# Side-chain replacements in an antibody Fv modeled against a Trp operon repressor

Target, a Trp operon repressor from unclassified Gammaproteobacteria: MSVANAKEVKEFTELCINAKNPRLITLLFNLFFTHEELENLSLRVSIVSELIKKEKTQREIAKHLNVSIAKISRGSNELKRTDKKLLAYLESHLHCK

Starting Fv: VH: QVQLVQSGAEVKKPGASVKVSCKASGYSFEFRFIHWVRQAPGQGLEWIGKILAFFDVIHFNQKFEDRATLTVDRSTSTVYMELSSLRSEDTAVYYCAKLTDRGKMYWGQGTTVTVSS VL: DIQMTQSPSSLSASVGDRVTITCRTSGNINNRLAWYQQKPGKAPKLLIYNANNLADAVPSRFSGSGSGTDYTLTISSLQPEDFATYYCQHNNDYDSTFGGGTKVEIK

A model of the two together, with the target as the first chain:
């Protein structure tokens, strides 16, 4: 673990936690990410949300989001390796959308 | 079917505002930038700006920053482009457009806005 | 702001001709350039993205080349349906600009 990187990462995490305001979080993301990075992040959240819902096959998700099947498969594999506490959190919060 | 469907033609007087809608159907729209482009009669294409609804990211061509507004209604999957203080040179066809990561570009059918005295 | 100079503004050609359209930029755009085809009364159609990638369902007679500040669209053998106006477009991460257009007319 790099000491310099750990400090800056902890500061960013605390900024997010302490914002407690969706608009302020959005402004923070707009400052620290490029538009391409934000678009990619929005796509990844959408993929994970669809996979957690379990209402569509991977091929149906790829068609629905109009993205490559490779991106869906990668998202599925990452979910299999995800901490169970995080999965429970995601299932309770992303499903409602 | 993936479609961007725009509102109908508008006729406006100088000094008024116009609000053009772009409704996404058949797909989730929030995670891609929606671009706005216009074309005056006999002229080329002019980029107005873009919006990423997921993060409320909006960016304009500097020419339009003071007169253009982009908003979204997530419940209806609709993006709105409003242009204020209209002049005759704002007469154009206005398009919304989206590029997917598969290299496919979807364009709305266009909305003709005519500004005349 | 990056300025885009597209040339020629128009050209006349026959079916079967090789057509070359150029787009020059005022600064390096790192291959973030697209080419569009537009027919009268229609929305533009994407042909090429990222300078040299053929868009979905576009015929292989279309190709893009170039780098830095000089970019080229080539139609290897012009077909009747290719008579249209062509635009280059620069996209950096934040903004975009179109070239002035090239009208390709029947000779």
């Amino acid at each position: 673990m790099s000491v310099a990187n750990a400090k800056e990462v902890k500061e960013f995490t605390e900024l997010c936690i302490n914002a407690k305001n969706p608009r302020l979080i959005t402004l923070l993301f707009n400052l620290f990410f490029t538009h391409e990075e934000l678009e990619n992040l929005s796509l990844r959240v959408s993929i994970v949300s669809e996979l957690i819902k379990k209402e569509k096959t991977q091929r149906e998700i790829a068609k629905h989001l109009n993205v490559s099947i490779a991106k869906i498969s990668r998202g599925s594999n990452e979910l299999k390796r995800t901490d169970k506490k995080l999965l429970a959190y995601l299932e309770s919060h992303l499903h409602c959308k | 079917q993936v479609q961007l469907v725009q509102s109908g033609a508008e006729v406006k007087k100088p000094g008024a505002s116009v609000k053009v809608s772009c409704k996404a159907s058949g797909y989730s729209f929030e995670f891609r930038f929606i671009h706005w482009v216009r074309q005056a009669p006999g002229q080329g294409l002019e980029w107005i700006g873009k919006i990423l609804a997921f993060f409320d990211v909006i960016h304009f061509n500097q020419k339009f920053e003071d007169r253009a507004t982009l908003t979204v209604d997530r419940s209806t999957s609709t993006v709105y482009m409003e242009l204020s203080s209209l002049r005759s040179e704002d007469t154009a066809v206005y398009y919304c457009a989206k590029l997917t990561d598969r290299g496919k570009m979807y364009w709305g059918q266009g909305t003709t806005v005519t500004v005349s005295s | 702001d990056i300025q885009m100079t597209q040339s020629p503004s128009s050209l006349s050609a026959s079916v079967g001709d090789r057509v070359t359209i150029t787009c020059r930029t005022s600064g390096n755009i790192n291959n973030r350039l697209a080419w569009y085809q537009q027919k009268p009364g229609k929305a533009p159609k994407l042909l090429i993205y990222n300078a040299n990638n053929l868009a979905d369902a576009v015929p292989s007679r279309f190709s893009g080349s170039g780098s830095g500040t000089d970019y080229t669209l080539t139609i290897s053998s012009l077909q009747p349906e290719d008579f249209a106006t062509y635009y280059c477009q620069h996209n950096n991460d934040y903004d975009s600009t179109f070239g002035g257009g090239t009208k390709v007319e029947i000779k």

The site was largely helical, centered on target residues H35 to V45, with a second patch from H64 to K71. Antibody residues are marked HC (heavy chain) or LC (light chain), and unmarked residues are the target's. Numbering is sequential along each chain. All structures and binding effects were computed, and none was tested experimentally.

## HC F33->P + LC Y94->E

HC F33 lay against H35 and E39, hydrogen-bonding to E39 through its backbone, and LC Y94 also touched H35. Predicted affinity decreased sharply, and no reliable complex emerged. Proline cannot donate a backbone hydrogen bond, and glutamate added charge near an acidic stretch, so either could have been responsible.

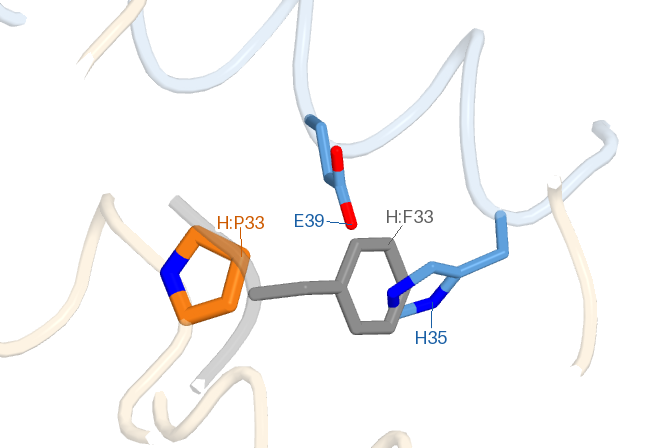
HC F33->P beside H35 and E39, with the old side chain gray, the new one orange and target residues blue. Throughout, dashed lines are the polar contacts of just the one model drawn; a bond that most other predictions lack is treated as absent in the text.

## HC S28->Y + HC R102->L

HC S28 grazed H64 and L65, and HC R102 grazed S68. The pair was predicted to be tolerated, without displacing the starting design. Leucine settled against V67 and S68, while tyrosine only brushed H64 and K97, suggesting little to gain from these peripheral contacts.

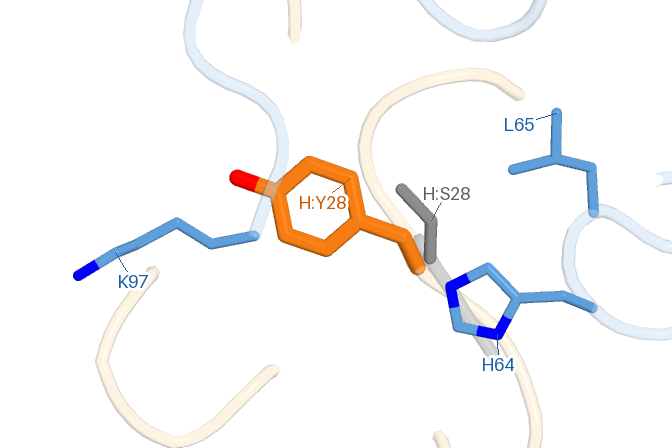
HC S28->Y with H64, L65 and K97.

## HC F31->Y + HC F33->P + HC V57->A + HC R102->F

HC F31 contacted S42, L43 and L65, HC F33 met H35 and E39, HC V57 touched H35, and HC R102 skimmed S68. By the model, this variant was far less likely to bind and could not be placed reliably. The recurring proline was a suspect, though it was never tested alone.

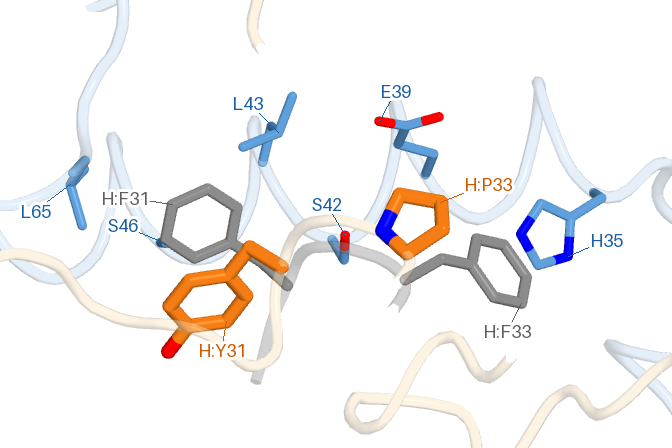
HC F31->Y + HC F33->P with H35, E39, S42, L43 and L65.

## HC R32->L + HC R102->K + HC Y106->F + LC D93->N

The three HC residues made only glancing contacts, around E39, L43 and L65 to S68. LC D93 sat against T34 and H35 and hydrogen-bonded to the H35 and E36 backbone. The combination was predicted to be severely damaging. Without a dependable pose, the cause remained unclear.

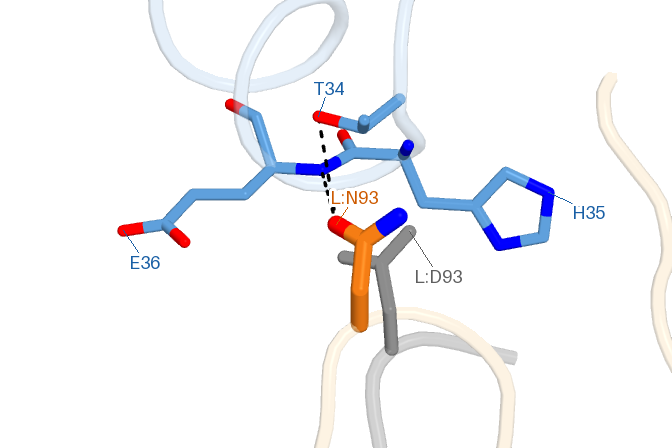
LC D93->N with T34, H35 and E36.

## HC F31->Y

HC F31 rested on S42, L43 and L65, its backbone hydrogen-bonded to S42. Predicted affinity was essentially unchanged, and the starting design was retained. Tyrosine preserved the bond and the S42 and L65 contacts but not that with L43, and its hydroxyl found no partner.

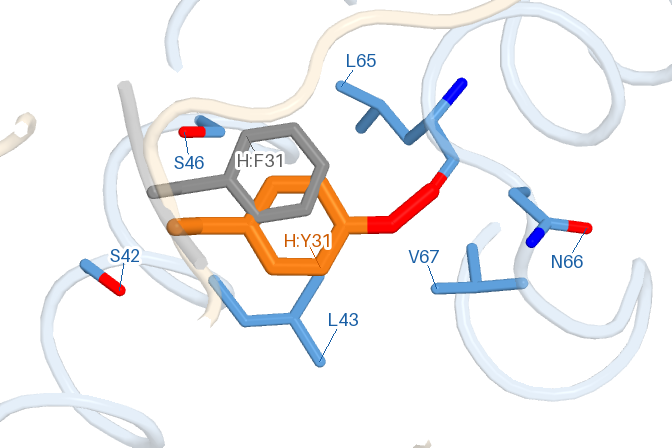
HC F31->Y with S42, L43, S46 and L65.

## HC R32->Q + LC Y94->L

HC R32 loosely bordered E39, L43 and L65 to V67, while LC Y94 leaned on H35. This variant was superior by the score and became the best design so far. Glutamine contacted L43 and hydrogen-bonded to the N66 backbone, and leucine still met H35. HC F31 also gained S46, and HC D101 bonded to S68. A smaller, neutral residue at HC 32 may have allowed closer seating, although the two effects were not separated.

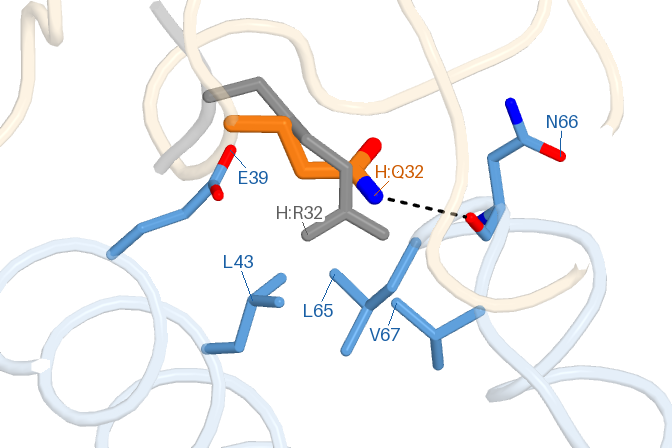
HC R32->Q with E39, L43, L65, N66 and V67.

## HC F31->Y with HC Q32 and LC L94 present

HC F31 now touched S46 as well as S42, L43 and L65. Here the replacement was predicted to be advantageous and was carried forward. Tyrosine kept all these contacts, including L43, and the backbone bond to S42. No new interaction explained the gain, but the contrast with the earlier attempt suggested that its value depended on the surrounding residues.

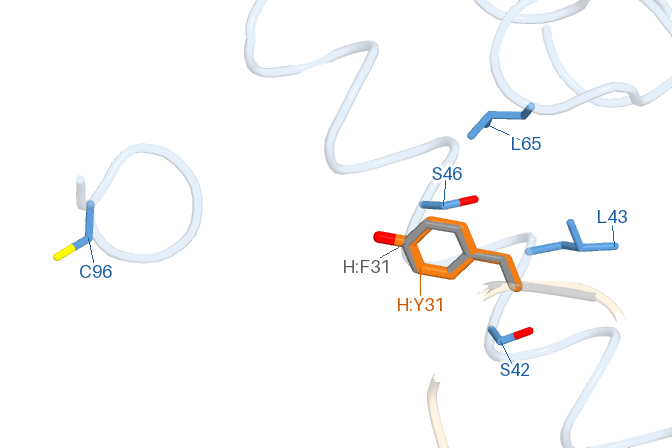
HC F31->Y with S42, L43, S46, L65 and C96.

## HC Y31->I + HC L52->V + HC F54->L + HC V57->Q

HC Y31 spanned S42, L43, S46 and L65. In CDR-H2, HC L52 covered L38 and E39, HC F54 covered S42 and V45, and HC V57 met H35. The set was expected to hurt greatly and yielded no credible complex. Shrinking several side chains together probably stripped too much packing from the helix.

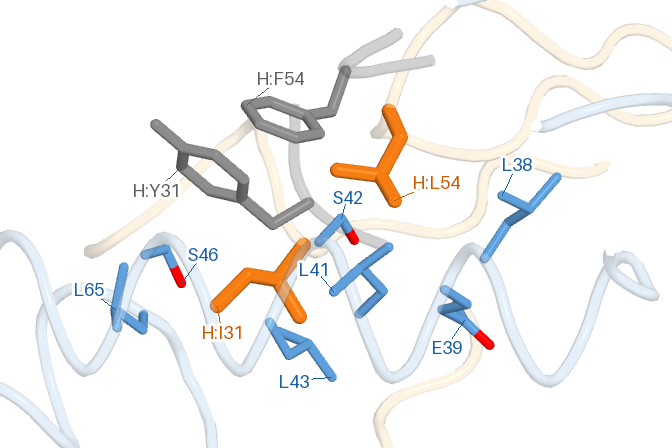
HC Y31->I + HC F54->L laid onto the earlier design's pose, with L38, S42, L43 and L65.

## HC R102->N + LC D93->N

In the best design so far, HC R102 hydrogen-bonded to N66 and lay along V67 and S68, while LC D93 engaged T34 to E36. Predicted affinity decreased. HC N102 made no lasting contact, and LC N93 lost the packing with H35 and the E36 backbone bond. Shorter reach at HC 102 or weaker hydrogen-bond acceptance at LC 93 could have contributed.

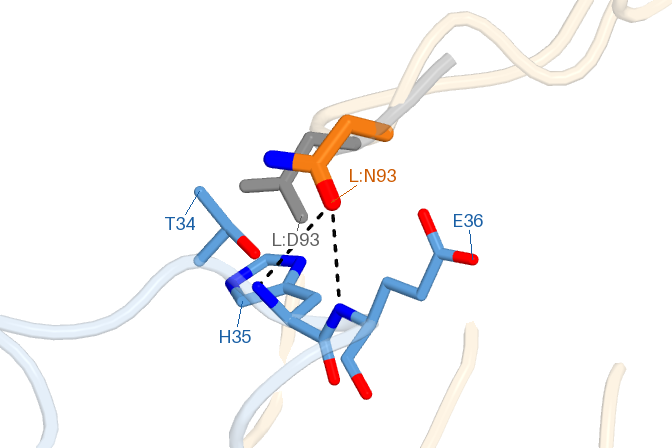
LC D93->N with T34, H35 and E36.

## HC S28->P

HC S28 touched H64 and shared a backbone hydrogen bond with it. The variant was about level by the score and was not adopted. Proline gave up that bond but contacted H64 and L65, while HC Y31 lost L65 and HC D101 lost V67. The changes apparently balanced out.

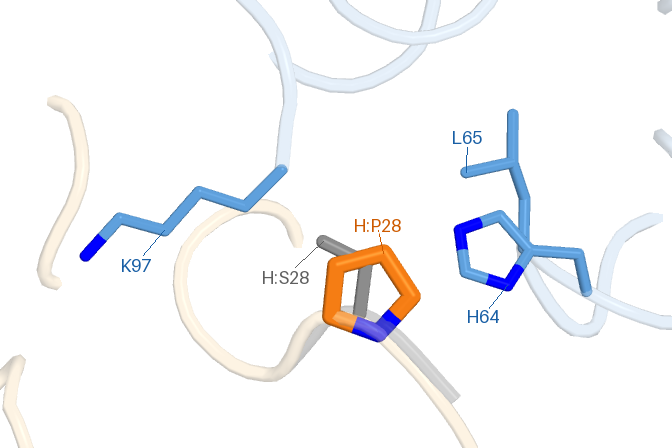
HC S28->P with H64, L65 and K97.

## HC Y31->Q + HC R102->S

HC Y31 lay across S42, L43, S46 and L65, and HC R102 reached N66 to S68. Binding became much less likely by the model, which settled on no trustworthy arrangement. Glutamine was plausibly a poor substitute for a ring between two leucines, though serine's short reach may also have mattered.

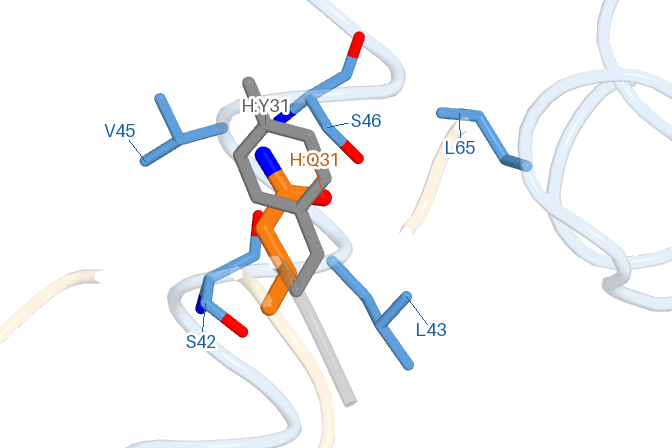
HC Y31->Q laid onto the earlier design's pose, with S42, L43, S46 and L65.

## HC F54->L + LC D93->E

HC F54 contacted S42 and V45, and LC D93 bonded to the H35 and E36 backbone. Predicted affinity decreased steeply, leaving no reliable pose. Leucine may have covered the helix less fully, and the longer glutamate may have misplaced the carboxylate.

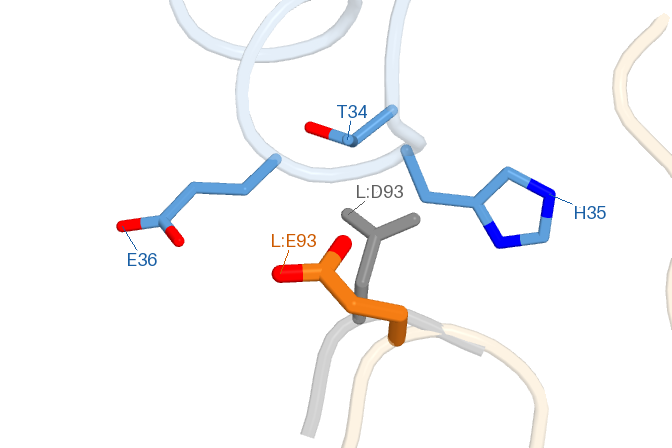
LC D93->E with T34, H35 and E36.

## HC F55->D

HC F55 nestled among F29, L38, L41 and S42. This single replacement was predicted to be highly damaging, and the complex could not be modeled with confidence. It exchanged a ring for a charge on a largely hydrophobic patch, probably losing packing while incurring a desolvation cost.

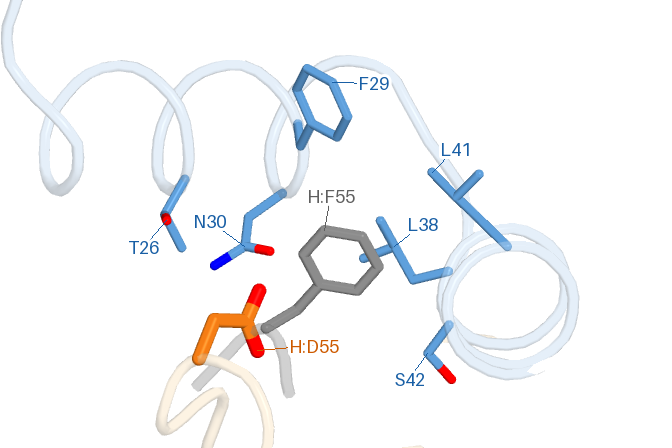
HC F55->D laid onto the earlier design's pose, with F29, L38, L41 and S42.

## HC F55->W + LC D93->E

HC F55 occupied the F29, L38, L41 and S42 patch, and LC D93 held T34 to E36. The variant was inferior by the score. Tryptophan kept the hydrophobic contacts and bonded to the L38 backbone, but lost S42. Glutamate bonded to T34 and, through its own backbone, to H35, but lost the bonds to the target backbone and approached the like-charged E36. HC R102 also lost its N66 bond. Repulsion was a plausible contributor, though tryptophan's own effect remained unknown.

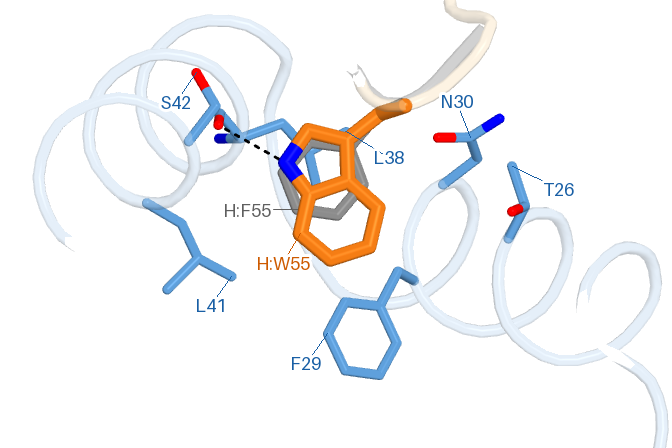
HC F55->W with F29, L38, L41 and S42.

## HC V57->W

HC V57 touched only H35. The replacement was expected to hurt. Tryptophan reached N30, H35 and L38 and hydrogen-bonded to N30, and HC Y31 and HC L52 gained contacts too. However, LC D93 lost its H35 packing and its bonds to the H35 and E36 backbone. The bulky ring seemingly shifted the Fv, trading away interactions worth more than those it added.

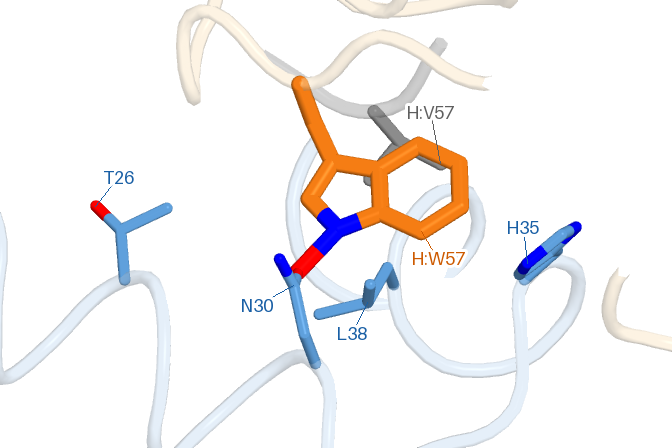
HC V57->W with T26, N30, H35 and L38.

## HC Q32->A + LC D93->N

HC Q32 rested against L43, and LC D93 engaged T34 to E36. The pair was far inferior by the score. Asparagine retained the aspartate's contacts, whereas alanine lost L43 and merely brushed E39. Contacts around N66 rearranged, HC S28 lost its H64 packing, and HC D101 lost its S68 bond. This pointed toward the truncation at HC 32, although the lost charge at LC 93 could not be excluded.

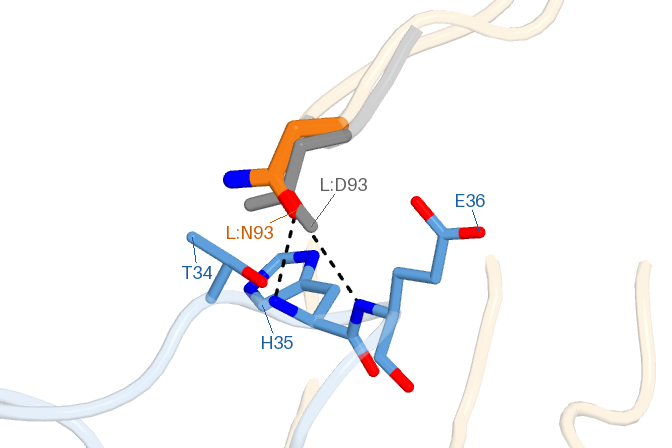
LC D93->N with T34, H35 and E36.

## HC V57->A + HC T100->A + HC K104->Q + LC L94->P

HC V57 contacted H35, LC L94 grazed it, HC T100 grazed N66, and HC K104 had no persistent partner. Predicted affinity increased, and all four replacements were kept. HC A57 and LC P94 both fitted against H35, while HC A100 and HC Q104 stayed peripheral. New hydrogen bonds joined the HC F55 backbone to N30 and HC K98 to N66. HC K50 and HC R102 lost their bonds to H35 and N66, respectively, and HC H59 left H35. Compact residues around H35 may have eased the fit, but no replacement could be credited individually.

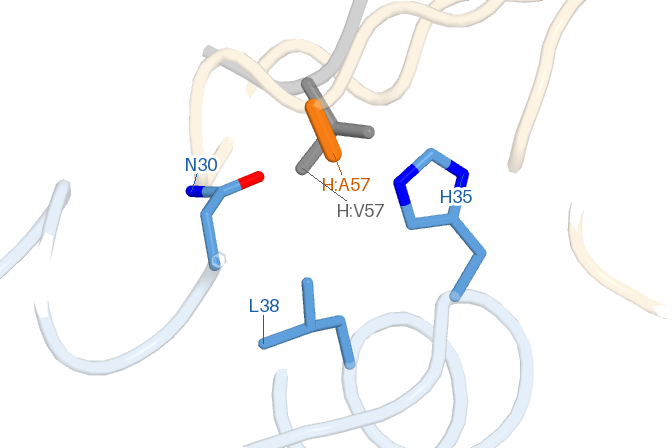
HC V57->A with N30, H35 and L38.

## The resulting design and the target's preferences

The best design overall carried HC F31->Y + HC R32->Q + HC V57->A + HC T100->A + HC K104->Q + LC Y94->P. It had a confidently modeled interface and was predicted to be far superior to the start.

Final Fv: VH: QVQLVQSGAEVKKPGASVKVSCKASGYSFEYQFIHWVRQAPGQGLEWIGKILAFFDAIHFNQKFEDRATLTVDRSTSTVYMELSSLRSEDTAVYYCAKLADRGQMYWGQGTTVTVSS VL: DIQMTQSPSSLSASVGDRVTITCRTSGNINNRLAWYQQKPGKAPKLLIYNANNLADAVPSRFSGSGSGTDYTLTISSLQPEDFATYYCQHNNDPDSTFGGGTKVEIK

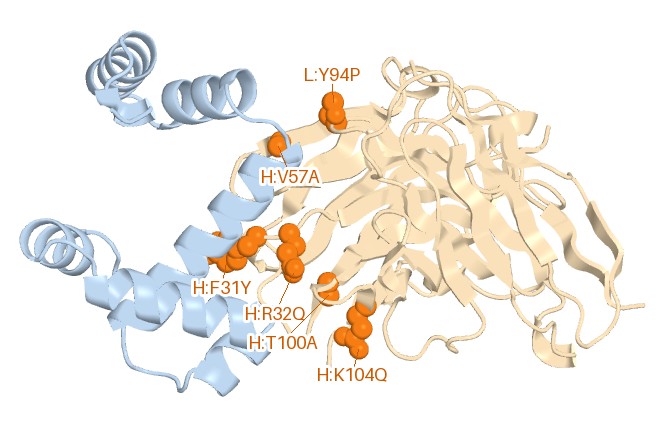
The final complex, with the target pale blue, the Fv pale orange and side chains that differ from the start as orange spheres.

The predictions favored an aromatic core along the target helix: HC F55 on F29, L38 and L41, HC F54 on S42 and V45, HC Y31 on S42, L43, S46 and L65, and HC F33 on H35 and E39, with HC L52 alongside. Glutamine at HC 32, against L43, and compact residues at HC 57 and LC 94, beside H35, accompanied the gains.

Polar contacts flanked this core. LC D93 bonded to T34 and the H35 backbone, and every variant replacing it fared worse, though always with other changes present. In the final model, HC D101 formed a salt bridge with K71, and LC R32 another with E36. HC 28 tolerated quite different side chains.

The clearest things to avoid, by the model, were aspartate at HC 55 and tryptophan at HC 57. Proline at HC 33, alanine at HC 32 and loss of the rings at HC 31 or HC 54 were also disfavored, on evidence from combined replacements only.